Fitting a nanobody to a GreA/GreB C-terminal domain

How can a binder cover an exposed nonpolar patch while satisfying the acids and bases beside it? That is the problem posed by this GreA/GreB C-terminal domain-containing protein from Falsihalocynthiibacter arcticus.

Target: MALRVSIILLYRRCRFFSGKFVVAFGAEVDVMAEDDTRRTFRIVGEDEADPAHGLIAPYSPLGDALLSAELGSIVEWRKPAGTVDLVIVAIRFP

Starting nanobody: QVQLVESGGGLVQAGGSLRLSCAASGSVSSIDNYGWYRQAPGKQRELVAAIDYRGNPLYADSVKGRFTLSRDNAKNTVYLQMNSLKPEDTAVYYCNVISKRQYWGQGTQVTVSS

Co-folded model of the target and the binder:
Amino acid sequence: MALRVSIILLYRRCRFFSGKFVVAFGAEVDVMAEDDTRRTFRIVGEDEADPAHGLIAPYSPLGDALLSAELGSIVEWRKPAGTVDLVIVAIRFP
Amino acid sequence: QVQLVESGGGLVQAGGSLRLSCAASGSVSSIDNYGWYRQAPGKQRELVAAIDYRGNPLYADSVKGRFTLSRDNAKNTVYLQMNSLKPEDTAVYYCNVISKRQYWGQGTQVTVSS
Repeated sequence: MALRVSIILLYRRCRFFSGKFVVAFGAEVDVMAEDDTRRTFRIVGEDEADPAHGLIAPYSPLGDALLSAELGSIVEWRKPAGTVDLVIVAIRFP
Repeated sequence: QVQLVESGGGLVQAGGSLRLSCAASGSVSSIDNYGWYRQAPGKQRELVAAIDYRGNPLYADSVKGRFTLSRDNAKNTVYLQMNSLKPEDTAVYYCNVISKRQYWGQGTQVTVSS
């Protein structure tokens, strides 16, 4: 069970879900904030996380907000200072 | 403030080809992503292909190898070359851009007869 679930998540990348292109584990994601700031994040394993370099864990506030989000949708990033809205403008699977 | 105009749809026999065009106007300097979606009667709109500001394309599995997305940045136009068309490709095709929000065209009908 656990091994198959891990393989399915890693191998499939969940790119197309019900005819939608979505953010998945291992994806590289470009987002646009309302202040015209563009950022790149990559969703990686918790042991590989390095927020200073845009490598985020799937269960972090940002990782949770990005996972399964559609290309072009708006997601909320809950930061200590408040919530920031981000538009997903690109998704890549390196 | 982005306007999109699709063209190139029509009726074609299975195995044939069509080329769709989408011209963007208005506030076009900040477009981050161009895409094509399609919607058949009674179905949800689905992504067909998209190309980001870095030039990286994405294709739905059902169209890979048959459809090619390209863009002309000087004309703010994106093209979808559709080859080896099948009856299941029949749908209204919508151009989409992402620029802080999504913008949609009016749609162009593609009908593939068997």

Numbering is sequential along each chain, and residues belong to the nanobody unless marked as the target's. All structures and binding changes come from a model's assessment of each interface, not from measurement. Each mutant is built on and compared with the reference, the best design so far.

1. Q: What do Tyr53 to Asp in CDR2 and Ser99 to Tyr in CDR3 do? A: They are predicted to boost binding, and this mutant becomes the reference. Tyr53 lay against target Asp30 and Arg38, hydrogen-bonding to the former; Asp53 forms a salt bridge with that arginine, despite the nearby acid. Arg54 trades target Asp30 and Thr40 for Glu28. Position 99 makes no lasting contact either way, but neither mutation is tested alone.

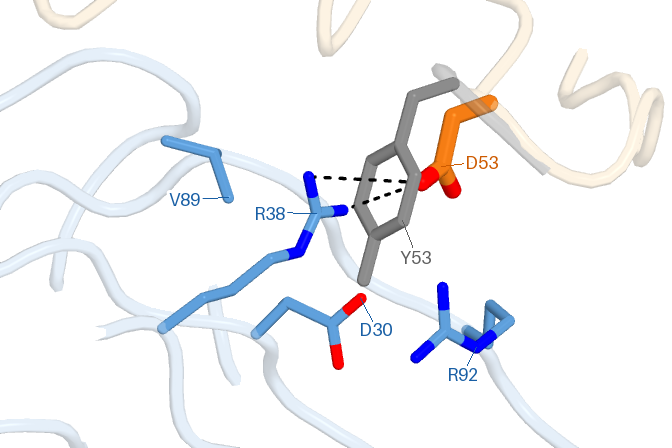
Tyr53 to Asp near target Asp30 and Arg38, with the old side chain gray, the new one orange and target residues blue. Each close-up shows one of several predicted models, with close polar atoms joined by dashes; the text follows the consensus of the predictions, so the two can differ.

2. Q: What about Asp53 to Glu with Ile98 to Arg in CDR3? A: The predicted effect is strongly negative. Ile98 rested on target Leu71, Gly72 and Val89, and the mutant has no reliable pose. Glu keeps the charge at 53, so the likelier culprit is arginine on a nonpolar patch.

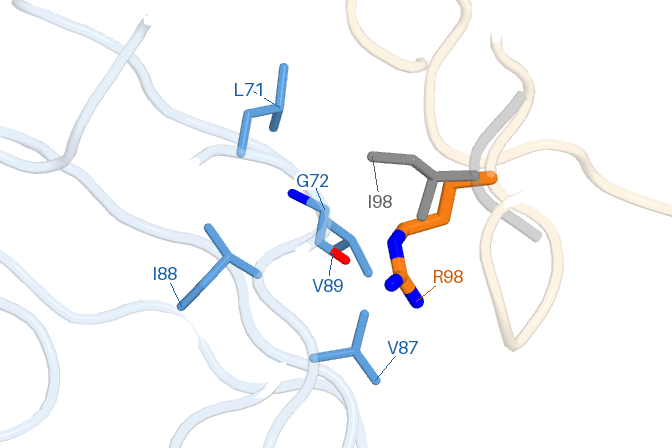
Ile98 to Arg, overlaid on the reference pose, near target Leu71, Gly72 and Val89.

3. Q: How does Asn33 to Ser in CDR1 fare with Arg54 to Glu? A: The pair is predicted to weaken binding greatly, and no convincing complex emerges. Asn33 touched target Leu71 and hydrogen-bonded to the backbone of target Val89, which serine may be too short to reach. Arg54's salt bridge to target Glu28 is also forfeited.

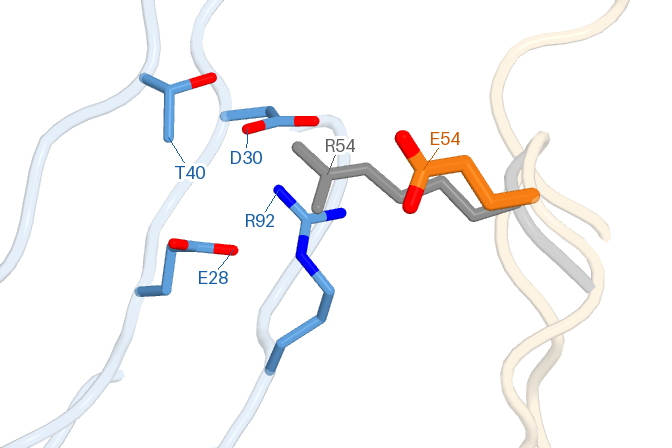
Arg54 to Glu, overlaid on the reference pose, near target Glu28, Asp30 and Arg92.

4. Q: Suppose we combine Asn33 to Ile with Asp53 to Tyr? A: This mutant is far inferior by the score, and its placement is uncertain. Isoleucine's side chain cannot hydrogen-bond to the target backbone. Since the starting design docked with Tyr53, suspicion falls on position 33.

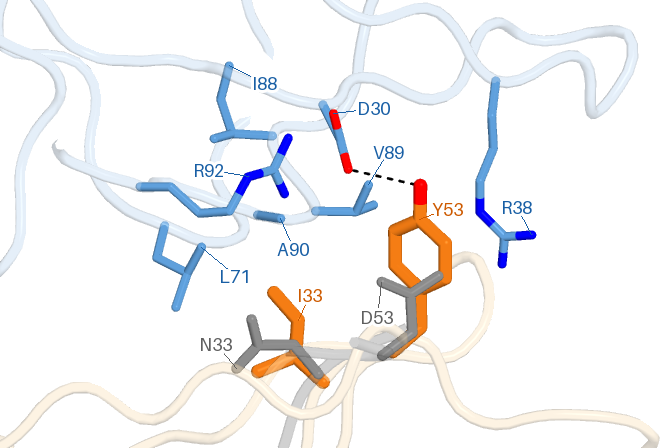
Asn33 to Ile and Asp53 to Tyr near target Asp30, Arg38, Leu71 and Val89.

5. Q: What follows from Tyr59 to Asp in CDR2 and Ile98 to Gly? A: Predicted binding drops sharply, leaving no dependable pose. Tyr59 only grazed target Phe16, whereas glycine removes the whole side chain covering target Leu71 and Val89, plausibly the greater loss.

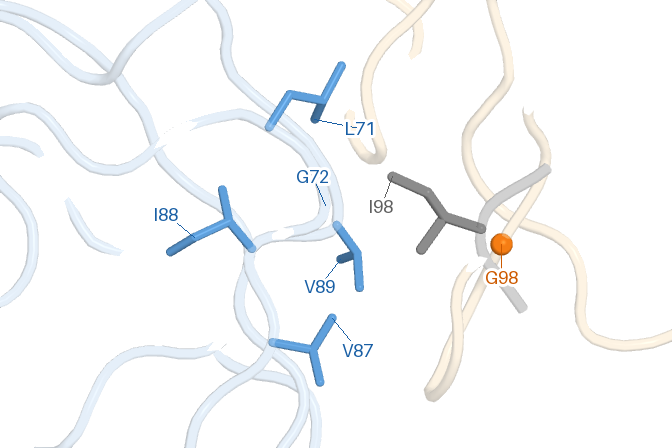
Ile98 to Gly, overlaid on the reference pose, near target Leu71, Gly72 and Val89.

6. Q: And Asn33 to His with Asp52 to Tyr in CDR2? A: They are predicted to be highly deleterious, and the model cannot settle on a complex. Tyrosine cannot replace Asp52's salt bridge to target Arg92, and histidine may fit poorly where Asn33 met the target backbone. Either could be responsible.

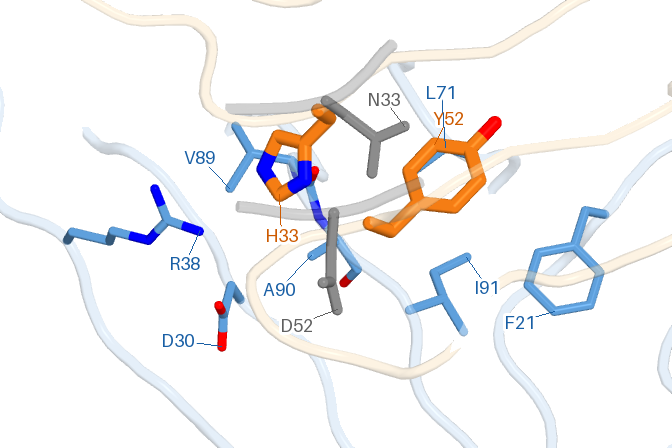
Asp52 to Tyr and Asn33 to His, overlaid on the reference pose, near target Leu71, Val89 and Ala90.

7. Q: What happens with Asp52 to Ser and Asp53 to Gly? A: The mutations are predicted to diminish binding severely, with no trustworthy docking. The acids that paired with target Arg92 and Arg38 disappear together, so we cannot yet tell which matters more.

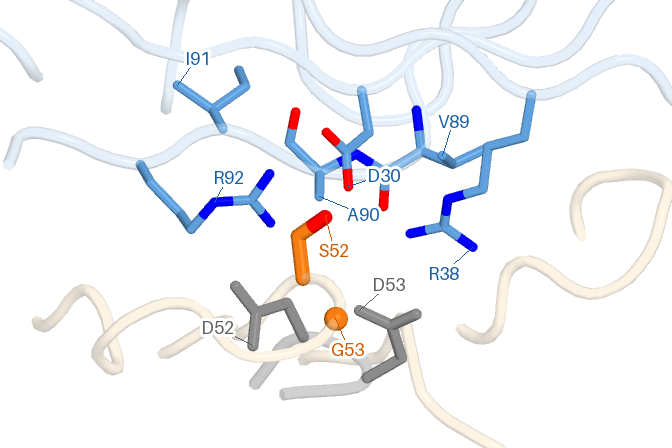
Asp52 to Ser and Asp53 to Gly, overlaid on the reference pose, near target Arg38 and Arg92.

8. Q: How about Asp53 to Ser with Tyr59 to Phe? A: The change is predicted to be neutral, so the reference stays. Ser53 gives up the bridge to target Arg38 but escapes repulsion from target Asp30, which now pairs with Arg54; these effects may cancel. Phe59 remains peripheral, brushing target Phe21.

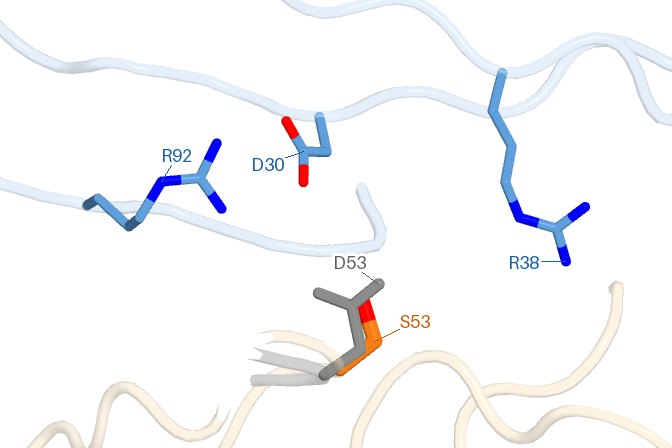
Asp53 to Ser near target Asp30, Arg38 and Arg92.

9. Q: What comes of Leu58 to Gly in CDR2 and Arg101 to Ser in CDR3? A: The mutant scores as markedly inferior and lacks a credible pose. Leu58 covered target Phe21, while Arg101 scarcely reached target Val87. Uncovering the aromatic ring may be the main cost, though glycine could also loosen the loop.

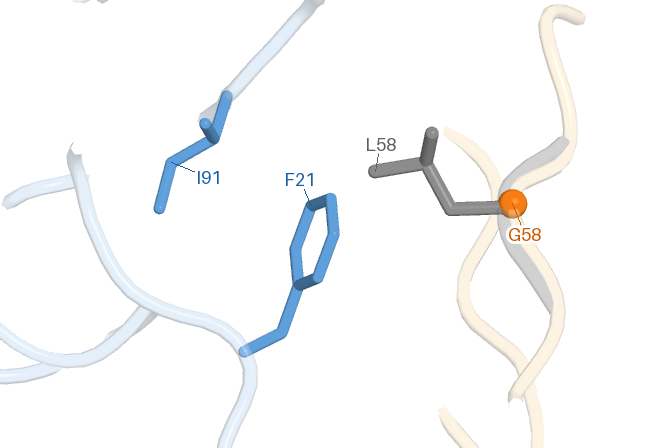
Leu58 to Gly, overlaid on the reference pose, near target Phe21 and Ile91.

10. Q: What if CDR1 takes Asp32 to Gln and Asn33 to Tyr? A: The predicted effect is heavily negative, and the binding geometry is unresolved. Asp32 paired with target Arg38 and touched target Val89. Its charge goes, but replacing Asn33's small amide with a bulky ring could suffice to explain the result.

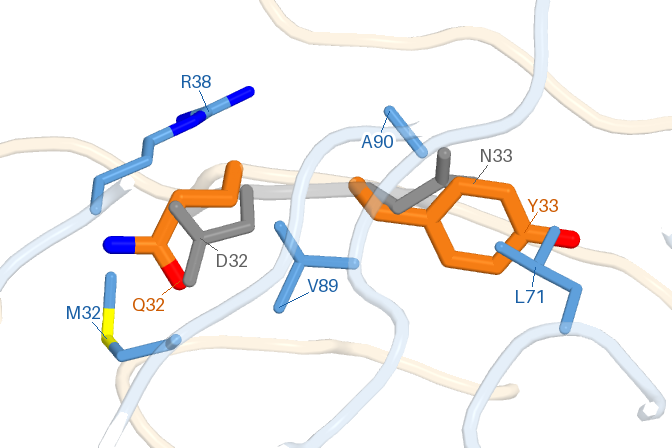
Asp32 to Gln and Asn33 to Tyr near target Arg38, Leu71 and Val89.

11. Q: In CDR3, what do Lys100 to Leu and Gln102 to Ser do? A: They are predicted to weaken binding drastically, with no firm pose. Lys100 formed a salt bridge with target Asp36, and Gln102 hydrogen-bonded to the backbone of target Gly72. Leucine has no charge, and serine has less reach.

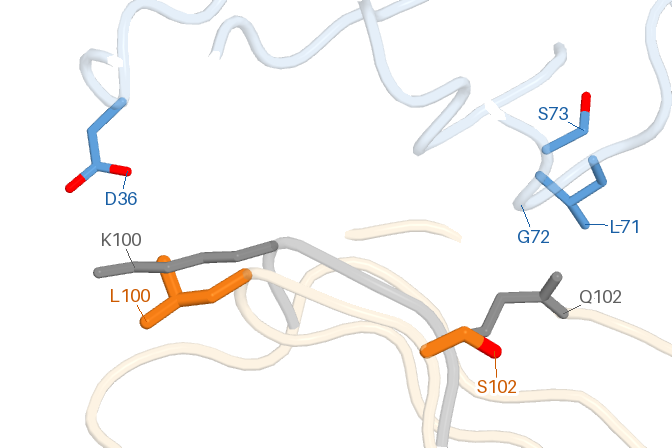
Lys100 to Leu and Gln102 to Ser, overlaid on the reference pose, near target Asp36 and Gly72.

12. Q: And Lys100 to Gln with Gln102 to Phe? A: This pair is also predicted to be very deleterious, leaving the complex ill-defined. Glutamine offers target Asp36 no countercharge, and the phenyl ring offers target Gly72 no hydrogen bond. The two losses cannot be separated.

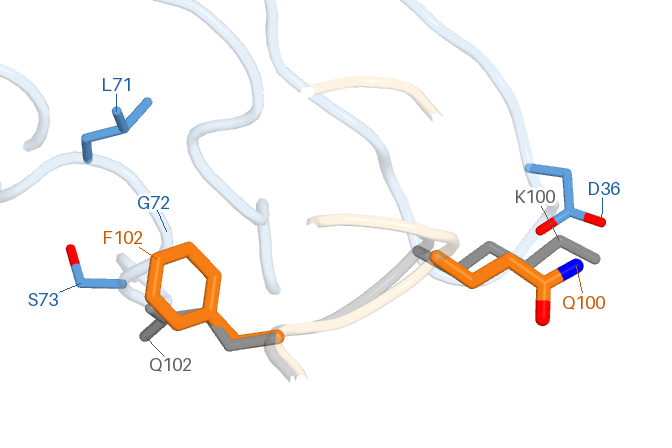
Lys100 to Gln and Gln102 to Phe, overlaid on the reference pose, near target Asp36 and Gly72.

13. Q: Where do Asp52 to Ala and Asp53 to Ser lead? A: Predicted binding is greatly diminished, and no pose is convincing. Ser53 was tolerated in mutant 8, so the loss of Asp52's bridge to target Arg92 is the probable cause.

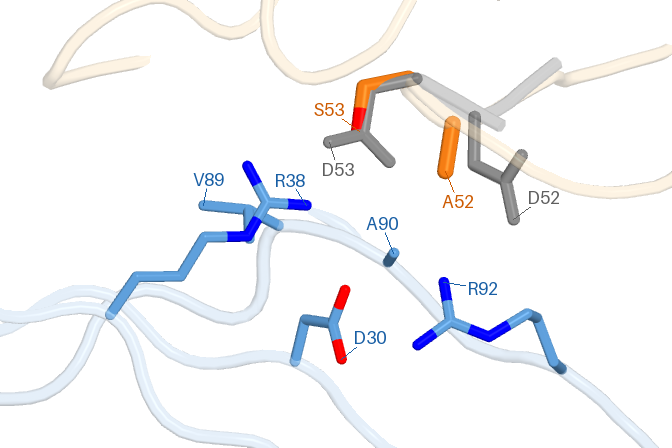
Asp52 to Ala and Asp53 to Ser, overlaid on the reference pose, near target Arg38 and Arg92.

14. Q: What about Asp32 to Tyr with Leu58 to Pro? A: They are predicted to strengthen binding, and both enter the reference. Tyr32 exchanges a salt bridge for packing across target Met32, Arg38 and Val89, while Pro58 still covers target Phe21. Broader packing or a stiffer CDR2 may outweigh Arg54's lost bridge to target Glu28.

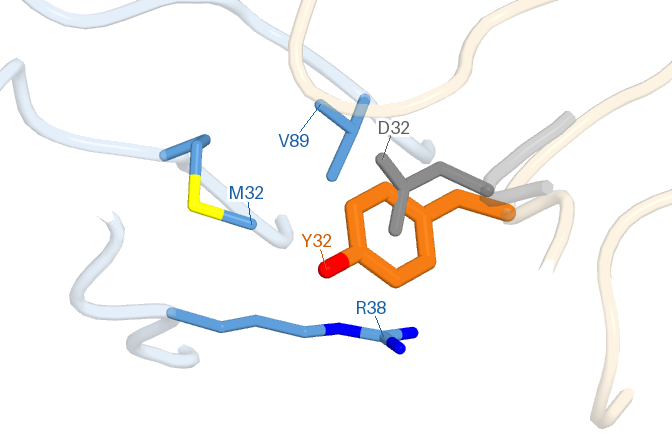
Asp32 to Tyr near target Met32, Arg38 and Val89.

15. Q: How do Asn56 to Ser and Pro57 to Ala in CDR2 fare? A: The pair is predicted to be beneficial and is carried forward. Neither old residue held a contact; now Ser56 rests against target Arg92, though Ala57 stays clear. Arg54 regains target Glu28 and Ile98 regains target Gly72, suggesting a subtle reseating.

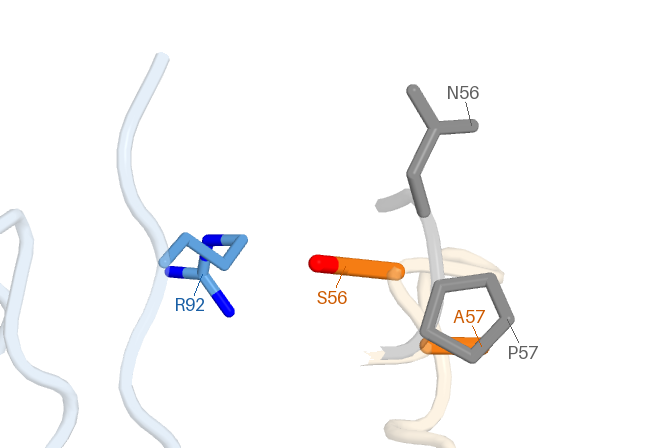
Asn56 to Ser and Pro57 to Ala near target Arg92.

16. Q: What results from Asp53 to Tyr with Arg54 to Glu? A: Predicted binding is essentially unchanged, and the reference stands. Tyr53 replaces a salt bridge with hydrogen bonds to target Asp30 and Arg38. Glu54 attracts target Arg92, which repelled Arg54, but now faces target Glu28 and Asp30. This tolerance further implicates position 33 in mutants 3 and 4, although the background differs.

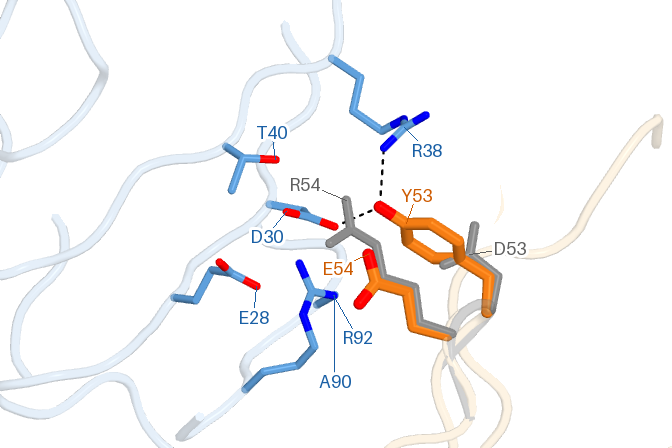
Arg54 to Glu and Asp53 to Tyr near target Glu28, Asp30, Arg38 and Arg92.

17. Q: What do Arg54 to Thr and Tyr59 to Asn do? A: The predicted effect is negative, so neither is kept. Thr54 still touches target Arg92 but loses the bridge to target Glu28 and, unlike Glu54, forms no replacement. That may explain the decline, since Asn59, like Tyr59, only skims target Phe16.

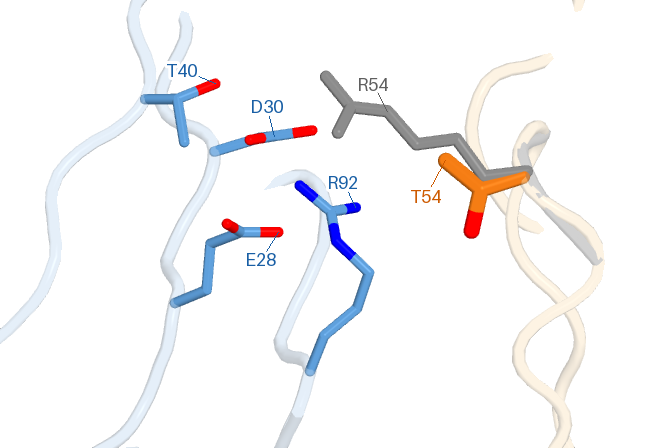
Arg54 to Thr near target Glu28, Asp30 and Arg92.

The best design is mutant 15, carrying Tyr32, Asp53, Ser56, Ala57, Pro58 and Tyr99. Its interface is confidently modelled, and it is predicted to bind far better than the start.

Final nanobody: QVQLVESGGGLVQAGGSLRLSCAASGSVSSIYNYGWYRQAPGKQRELVAAIDDRGSAPYADSVKGRFTLSRDNAKNTVYLQMNSLKPEDTAVYYCNVIYKRQYWGQGTQVTVSS

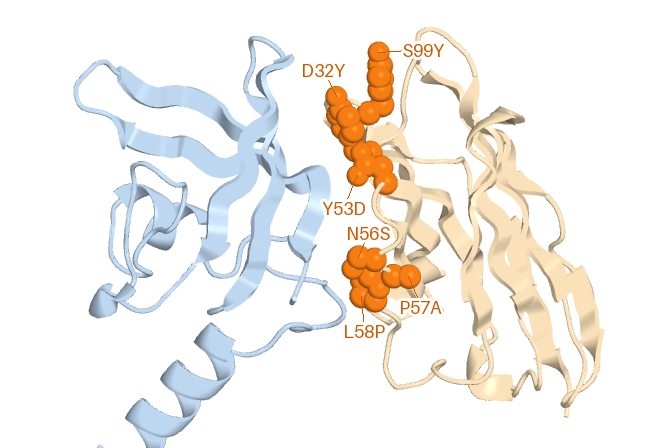
The final complex, with the target pale blue, the nanobody pale orange and side chains that differ from the start as orange spheres.

What does this target want? The predictions favor nonpolar cover: Ile98 on target Leu71 and Val89, an aromatic at 32 across target Met32 and Arg38, and proline or leucine at 58 on target Phe21. They also favor well-placed polar partners: Asn33 and Gln102 for the target backbone at Val89 and Gly72, an acid at 52 for target Arg92, and a base at 100 for target Asp36. Framework Leu47, never varied, also binds the target backbone at Gly19 in the model.

Positions 53 and 54 face mixed charges and allow alternatives, though 54 seems to prefer a salt bridge of either polarity, and a small serine fits at 56. Because mutations came in pairs, these assignments are inferences. The predictions argue against replacing Asn33, removing the acid at 52, putting glycine at 58 or 98, charging position 98, or giving up Lys100 and Gln102 together.